Engineer: The target is the S4 RNA-binding domain of Vibrio cholerae ribosomal small subunit pseudouridine synthase A: MRLDKFLCDALGTTRKEATQLLKSGEVTVDDVVQKSGAFKLKETSCVEWQGREITLHGPRYIMMHKP

The starting antibody Fv is: VH: EVQLVESGGGLVQPGGSLRLSCATSGFTFSDYWMSWVRQAPGKGLVWIGEVNPKGNRRNYTPSLKDQFTISRDNAKNTLYLQMNSLRAEDTAVYYCTRINERDYGPLSSSFDYWGQGTLVTVSS VL: DIQMTQSPSSLSASVGDRVTITCRASQDVVKNLNWYQQKPGKAPKLLIYYADNLESGVPSRFSGSGSGTDFTFTISSLQPEDIATYYCQQTLYSPYTFGQGTKLEIK

The predicted pose of the binder on its target:
């Protein structure tokens, strides 16, 4: 998976915003700063934004469940 | 019950240094990012920075990073703010706050518990 | 740095009124926006997180909406205890930044 797509999917950002995050130099993959959206992630890659681990699973559902 | 208690505030001369402490209890301190926020009298809130659970990653407001250092001691459940080269514009109430990320994902940070604040006055 | 601009800077309303406060971000922050209440002499209190989620124990008259750059905070029926200053905060991009605050008074 491309790093820019991963950021879009995980954070809900646009491609433009993912590019800005990458340009900031605050995205790391396995503790190495990555600025290229084309960087290919491995299944075991650890992606962090400003020291916070990012995964594709987050709490996005709470509003859909209405009593 | 979650508690955050700041201490170490007081009167200091310009150019001086001061170290603030935040004693915590009622939660697993080592699981949380922690933050300092300040508020000058009659003014708004200004984020100073944060430190990760392990204490090896720190992020700061860029204009403050040369002057302030955030650290933590997980064995003592205590957060610290070292302040150097203090100026009159650094006069503020300094708040310790906990960052909650577990309820809304990795970047959905919110500051869910705040201490009462400690006043730092920088005056000649 | 992302600038957060609140409107209005202050307002006066009567008990029972609907109160609306807006927050505009200088860049897209998705939904990474929180609302805090600060009563005089007290620390801020989290009310709304991730633009529109109510923090546990917060009365249902408080709500939030919006995404991207334009966000709204609403009190559906103003109560006397709602006298406070209200702040928005973005948390997508460090440094985390607060709006300048909106001071709410009762007529």
């Amino acid at each position: 998976m491309r790093l820019d797509k991963f950021l879009c999917d995980a954070l809900g950002t646009t491609r433009k915003e993912a590019t800005q995050l990458l340009k900031s130099g605050e995205v790391t993959v396995d503790d190495v700063v990555q600025k290229s959206g084309a960087f290919k992630l491995k299944e075991t890659s650890c992606v962090e934004w400003q020291g916070r681990e990012i995964t594709l699973h987050g709490p996005r559902y709470i509003m859909m469940h209405k009593p | 019950e979650v508690q955050l208690v700041e201490s170490g505030g007081g009167l200091v001369q310009p150019g001086g240094s001061l170290r603030l402490s935040c004693a915590t209890s009622g939660f697993t301190f080592s699981d949380y990012w922690m933050s300092w926020v300040r508020q000058a009298p009659g003014k708004g809130l200004v984020w100073i920075g944060e430190v990760n659970p392990k204490g090896n990653r720190r992020n700061y407001t860029p204009s403050l990073k040369d002057q302030f250092t955030i650290s933590r001691d997980n064995a003592k459940n205590t957060l610290y703010l070292q302040m150097n080269s203090l100026r009159a514009e650094d006069t503020a109430v300094y708040y310790c706050t906990r960052i909650n990320e577990r309820d809304y994902g990795p970047l959905s940070s919110s500051f869910d518990y705040w201490g009462q604040g400690t006043l730092v006055t920088v005056s000649s | 740095d992302i600038q957060m601009t609140q409107s209005p800077s202050s307002l006066s309303a009567s008990v029972g009124d609907r109160v609306t406060i807006t927050c505009r971000a200088s860049q897209d922050v998705v939904k990474n926006l929180n609302w805090y209440q600060q009563k005089p002499g007290k620390a801020p209190k989290l009310l709304i997180y991730y633009a529109d989620n109510l923090e546990s124990g917060v009365p249902s008259r408080f709500s939030g909406s919006g995404s991207g750059t334009d966000f709204t905070f609403t009190i559906s029926s103003l109560q006397p205890e709602d006298i406070a200053t209200y702040y928005c905060q973005q948390t997508l991009y460090s440094p985390y930044t607060f709006g300048q605050g909106t001071k709410l008074e009762i007529k």

How does it sit?

Analyst: Every structure and effect on binding here is a model's prediction, not a measurement. Numbering is sequential along each chain; H: and L: mark the binder's heavy and light chains, and target residues have no prefix.

The binder surrounds R52, in a target loop. H:E50 and H:E101 form salt bridges with it, L:Y96 hydrogen-bonds to it, and H:W33 and H:E101 lie against it, with H:W33 also covering G51. Nearby, H:L107 rests on L11 and W49, and L:Y93 on L21.

Engineer: Step 1 is H:D103P, in CDR-H3, where the aspartate only grazes P59. What happens?

Analyst: Predicted binding is weaker, and the model cannot place the binder reliably. So faint a contact explains little, though proline may restrict the loop's shape.

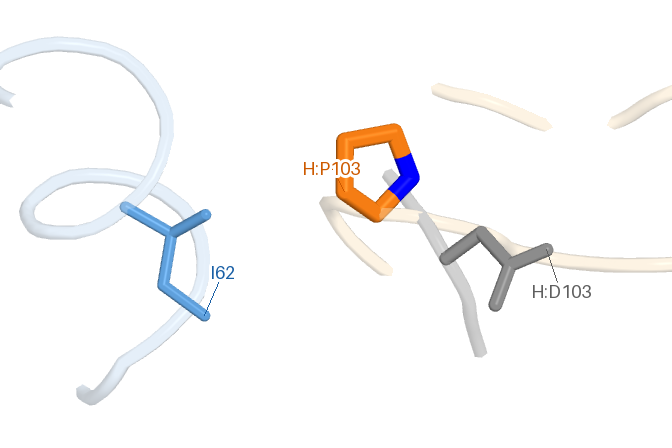
H:D103P near target I62, with the old side chain gray, the new one orange and target residues blue. The close-ups each come from a single predicted structure, whose polar contacts are dashed; the text goes by what most predictions agree on, which may be fewer bonds.

Engineer: Step 2 returns to the start with H:Y104N/H:S109P/L:Y93W/L:Y96E. H:Y104 has no stable contact, H:S109 brushes R52, L:Y93 rests on L21, and L:Y96 hydrogen-bonds to R52.

Analyst: The calculation disfavors the set, and the pose becomes uncertain. Disturbing the surroundings of R52 may matter, but these edits cannot be separated.

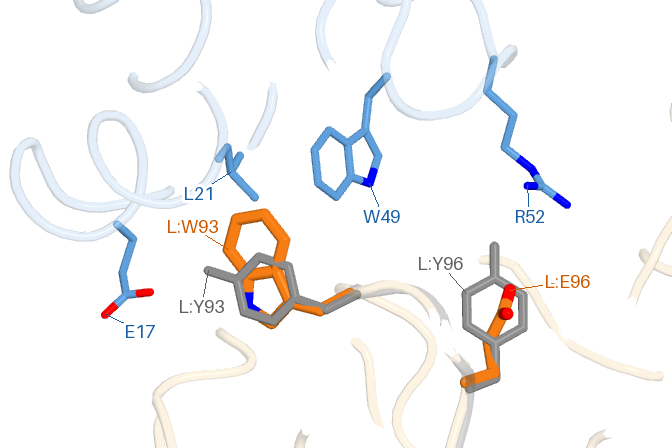
L:Y93W/L:Y96E overlaid on the parent's pose, with E17, L21, W49 and R52.

Engineer: Step 3 is L:V30F, in CDR-L1. The valine makes no lasting contact with the target.

Analyst: Computed binding goes up sharply, and this becomes the parent, the design that further edits build on. The phenylalanine lies against helical residues E17, Q20 and L21, while H:Y104 gains contact with G12. The ring probably reaches a surface that valine is too short to cover, burying the leucine and the nonpolar stems of its polar neighbors.

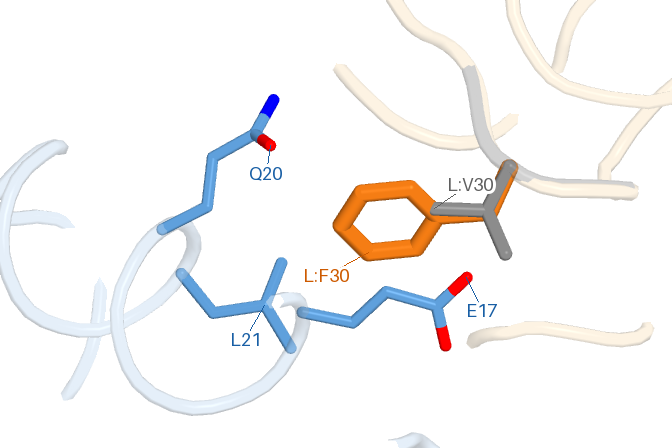
L:V30F beside E17, Q20 and L21, with the old binder overlaid on the new pose.

Engineer: What about step 4, H:W33Y/H:P106S/L:F30N/L:Y93Q? In the parent, H:W33 covers G51 and R52, and H:P106 touches L11, W49 and R52. L:F30 sits on the helix, and L:Y93 now leans on W49.

Analyst: Predicted binding is much weaker, with no dependable pose. Each edit makes a packing residue smaller or more polar, so lost nonpolar contact is a plausible shared cause.

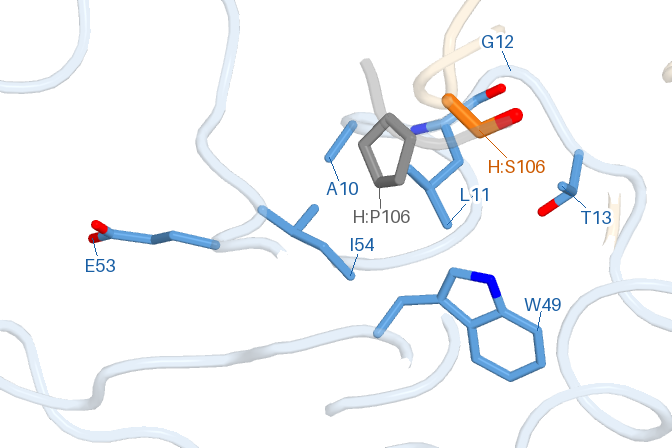
H:P106S overlaid on the parent's pose, near L11, W49 and I54.

Engineer: Step 5 is H:D103P/H:Y104S/H:L107I/L:S94T. Here H:D103 has no stable contact, H:Y104 lies on L11 and G12, and H:L107 on L11 and W49. The backbone of L:S94 hydrogen-bonds to Q50.

Analyst: This set is favored by the calculation and becomes the parent. H:I107 keeps the leucine's partners, and L:T94 keeps the backbone bond while also nestling against Q50. H:P103 just brushes P59, as H:S104 does L11. Elsewhere, H:P106 trades W49 for I54, H:S109 hydrogen-bonds to R52, and the L:D28 backbone bonds to Q20.

The loops may fit more closely, but no single edit earns the credit. H:D103P was disfavored alone in the starting design, so either its effect depends on context or the other edits outweigh it.

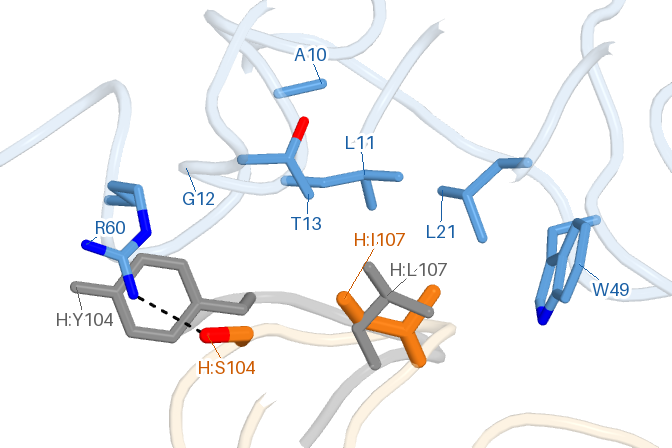
H:L107I/H:Y104S, with target residues including L11, G12 and W49.

Engineer: Step 6 is H:R57I, in CDR-H2. The arginine forms salt bridges with D31 and E48.

Analyst: Computed binding drops steeply, and no reliable pose emerges. Isoleucine cannot pair with those carboxylates, which suggests that this acidic patch needs a positive partner.

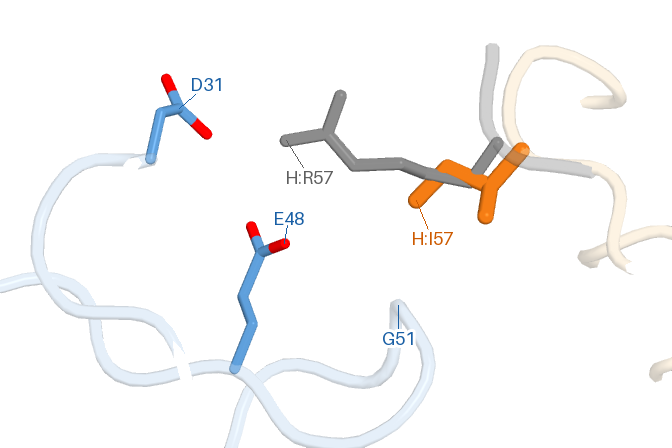
H:R57I beside D31, E48 and G51.

Engineer: Step 7 is H:E101W/H:P106F/H:I107R/L:T94Y. H:E101 pairs with R52, H:P106 touches L11, R52 and I54, H:I107 rests on L11 and W49, and L:T94 holds Q50.

Analyst: The calculation strongly disfavors it and cannot settle on a pose. The set removes a salt bridge, adds bulky rings and puts a charge against a hydrophobic patch. Any of these could contribute.

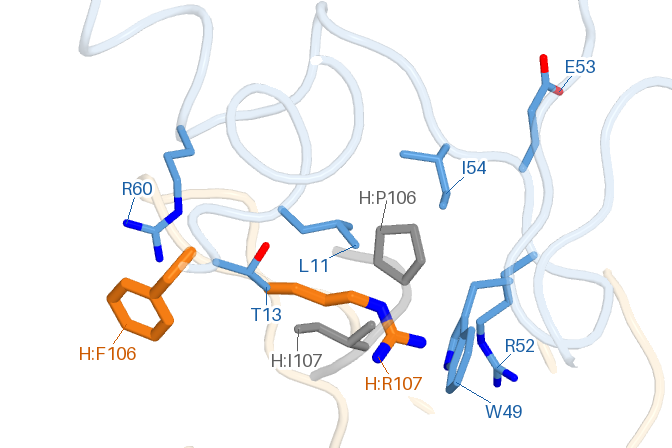
H:P106F/H:I107R overlaid on the parent's pose, near L11, W49, R52 and I54.

Engineer: And step 8, L:Y50K? This CDR-L2 tyrosine has no persistent target contact.

Analyst: Predicted binding is far weaker. The lysine finds no stable partner either, while H:P106 loses L11 and L:L92 loses its backbone bond to Q50. The effect looks indirect, perhaps from placing a positive charge near R60.

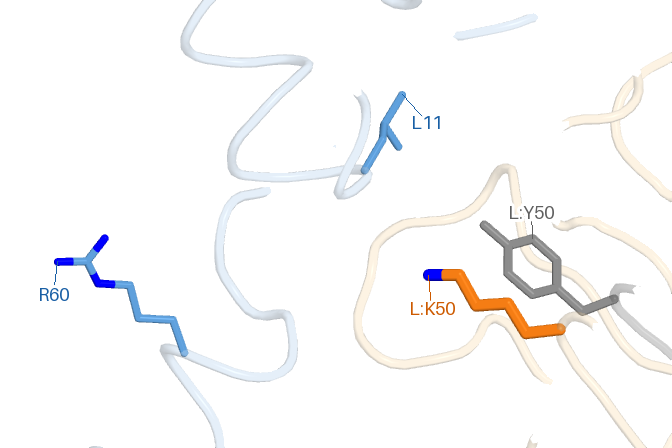
L:Y50K with L11 and R60.

Engineer: Step 9 is H:S104L, where the serine only skims L11.

Analyst: Computed binding is essentially unchanged, so the parent stays. Leucine brushes A10, L11 and Y61, apparently too lightly for its extra nonpolar surface to count.

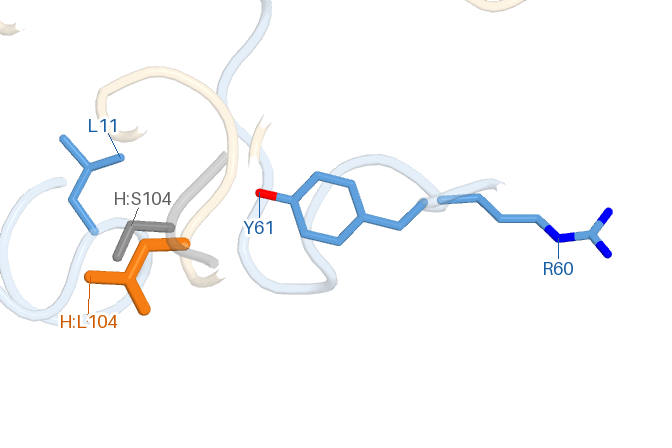
H:S104L near L11, R60 and Y61.

Engineer: Step 10 is L:Y50Q, again replacing the tyrosine that has no lasting contact.

Analyst: Predicted binding stays about level, and the parent is kept. Glutamine makes no stable contact either. The ring therefore seems dispensable, which points to lysine itself, possibly its charge, as the trouble in step 8.

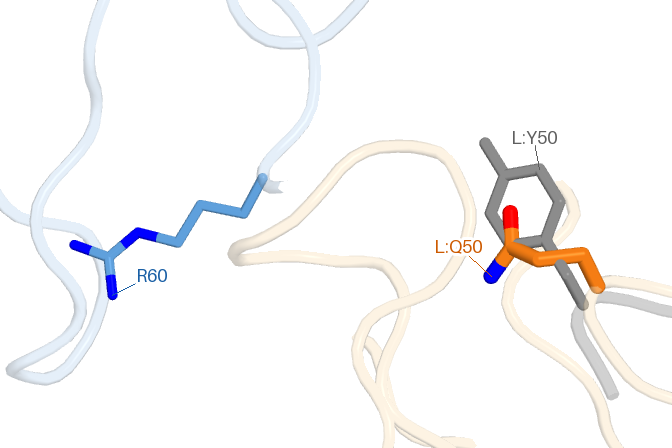
L:Y50Q with R60.

Engineer: Step 11 is H:I99H, in CDR-H3. The isoleucine makes only glancing contact with R52.

Analyst: Computed binding goes down. Histidine gains a hydrogen bond to R52, but H:S109 loses its own, and the backbone bonds from L:D28 to Q20 and L:L92 to Q50 disappear. The new bond probably comes at the expense of the surrounding fit.

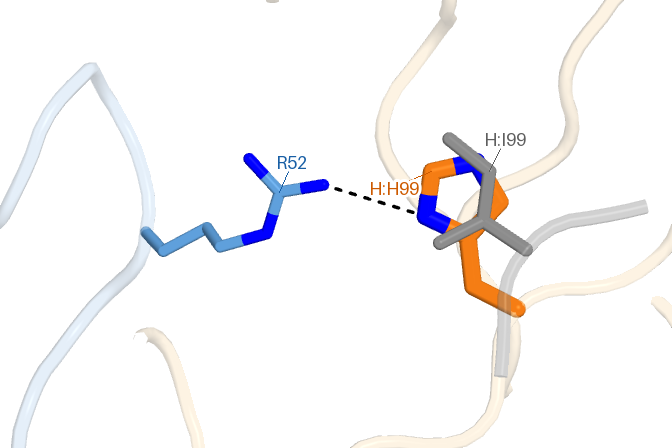
H:I99H beside R52.

Engineer: How does step 12, L:T94F, fare? This CDR-L3 threonine lies against Q50 and bonds to it through the backbone.

Analyst: It is heavily disfavored by the calculation. Phenylalanine keeps both interactions, but the binder shifts. Although L:L92 gains contact with W49, H:W33 leaves G51, H:N59 loses its bond to the Q50 backbone, and L:D28 loses Q20. The ring is probably too large to fit without displacing the binder.

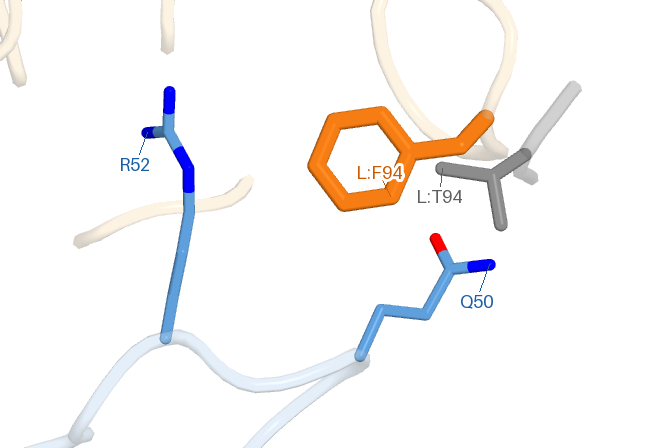
L:T94F beside Q50 and R52.

Engineer: Step 13 is H:W33Q/L:F30Y/L:Y93S/L:Y96E. H:W33 covers G51 and R52, and L:F30 covers E17, Q20 and L21. L:Y93 leans on W49 and hydrogen-bonds to Q20, while L:Y96 bonds to R52.

Analyst: Predicted binding is much weaker, and the placement is unreliable. Stripping several aromatic rings from the interface is a likely cause. The set cannot tell us whether the mild L:F30Y would be tolerated alone.

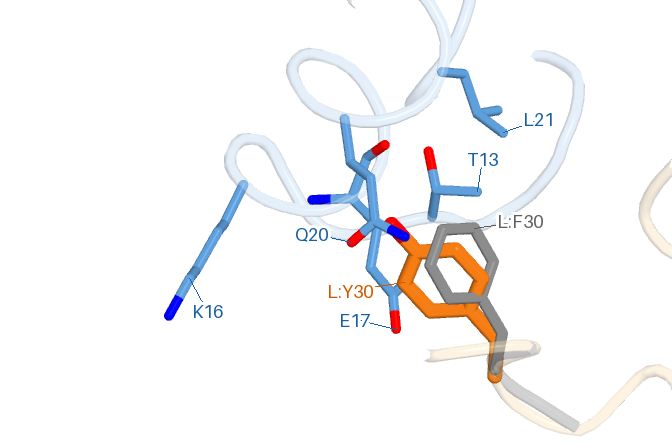
L:F30Y overlaid on the parent's pose, near E17, Q20 and L21.

Engineer: Step 14 is L:N32V, in CDR-L1. The asparagine has no stable target contact.

Analyst: Computed binding goes up, making this the new parent. Valine has no stable contact either, but H:S104 gains a hydrogen bond to the L11 backbone. Valine may help position CDR-H3, though the contacts do not show how.

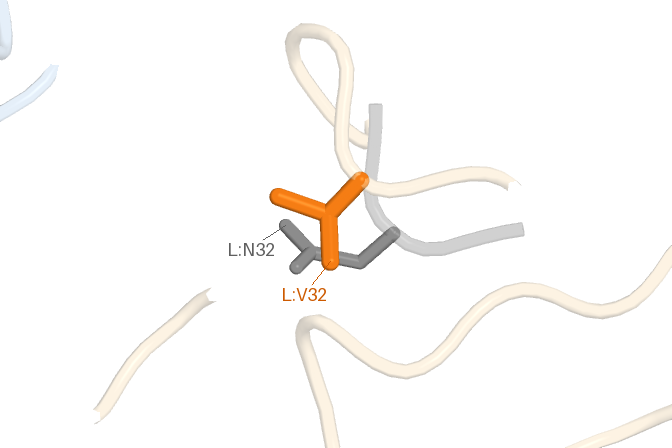
L:N32V, with no target residue close enough to be drawn.

Engineer: Step 15 is H:W33G/H:P53K/H:P103D/H:S104D. H:W33 covers G51 and R52, H:P53 has no lasting contact, H:P103 grazes R60, and H:S104 bonds to the L11 backbone.

Analyst: The calculation disfavors this by a wide margin and gives no trustworthy pose. Losing the tryptophan's cover is one suspect, but replacing the prolines or adding charges could also matter.

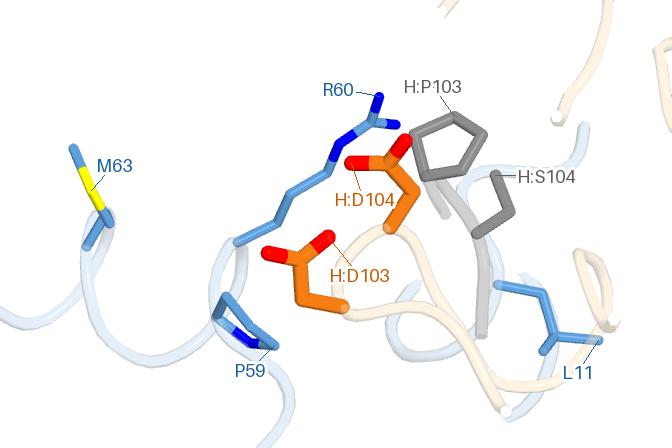
H:S104D/H:P103D near L11, P59, R60 and M63.

Engineer: Step 16 is H:R98W, at the base of CDR-H3. The arginine sits close to K66, another positive charge.

Analyst: Predicted binding hardly changes, so the parent stands. Tryptophan removes the like-charge pairing but finds no stable contact, the pose shifts, and H:S109 loses its bond to R52. Relief and loss may cancel.

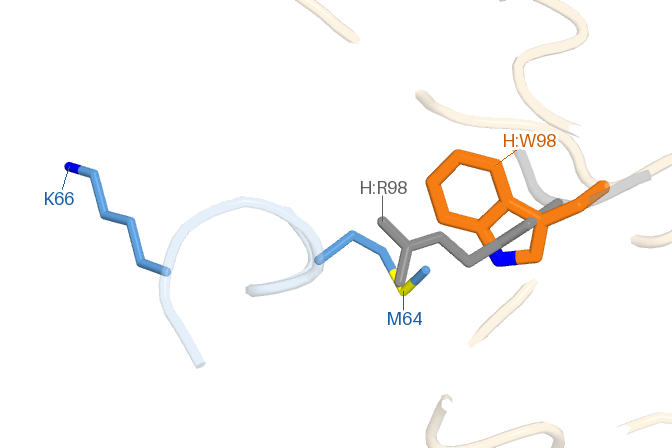
H:R98W near M64 and K66.

Engineer: Which design comes out best overall?

Analyst: The parent from step 14, carrying L:V30F, H:D103P/H:Y104S/H:L107I/L:S94T and L:N32V. Its predicted binding is far stronger than the start's, and its interface is modelled with confidence: VH: EVQLVESGGGLVQPGGSLRLSCATSGFTFSDYWMSWVRQAPGKGLVWIGEVNPKGNRRNYTPSLKDQFTISRDNAKNTLYLQMNSLRAEDTAVYYCTRINERPSGPISSSFDYWGQGTLVTVSS VL: DIQMTQSPSSLSASVGDRVTITCRASQDVFKVLNWYQQKPGKAPKLLIYYADNLESGVPSRFSGSGSGTDFTFTISSLQPEDIATYYCQQTLYTPYTFGQGTKLEIK

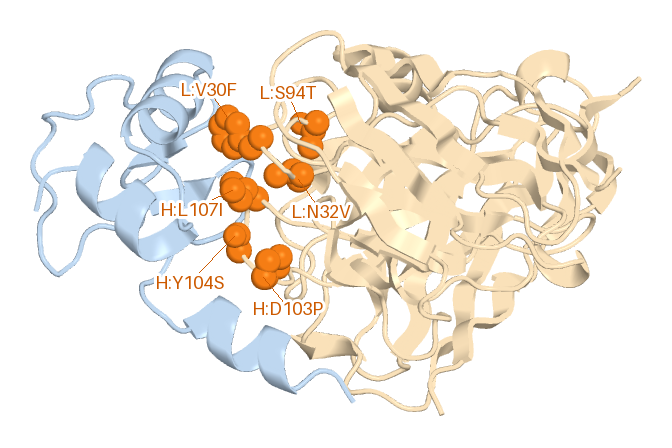
The final complex, with the target pale blue, the binder pale orange and side chains that differ from the start as orange spheres.

Engineer: So what does this target want from a binder?

Analyst: The predictions favor an aromatic ring at L:F30 against E17, Q20 and L21, a positive charge at H:R57 for D31 and E48, and a small side chain such as L:T94 beside Q50. Single edits support each of these, as well as valine over asparagine at L:V32, away from the target.

The favored designs also surround R52 with the acids H:E50 and H:E101, the hydrogen-bonding H:S109 and L:Y96, and the ring of H:W33. Nonpolar H:P106 and H:I107 cover L11, with H:I107 and L:Y93 on W49, while H:D112 and L:E55 pair with K66 in the final model. These preferences are less certain, because none is isolated by a single edit.

There is some latitude at H:S104, H:R98 and L:Y50. The predictions argue against lysine at L:Y50, a bulky ring at L:T94, removing the charge of H:R57, and adding a hydrogen bond, as H:I99H does, at the cost of those already in place.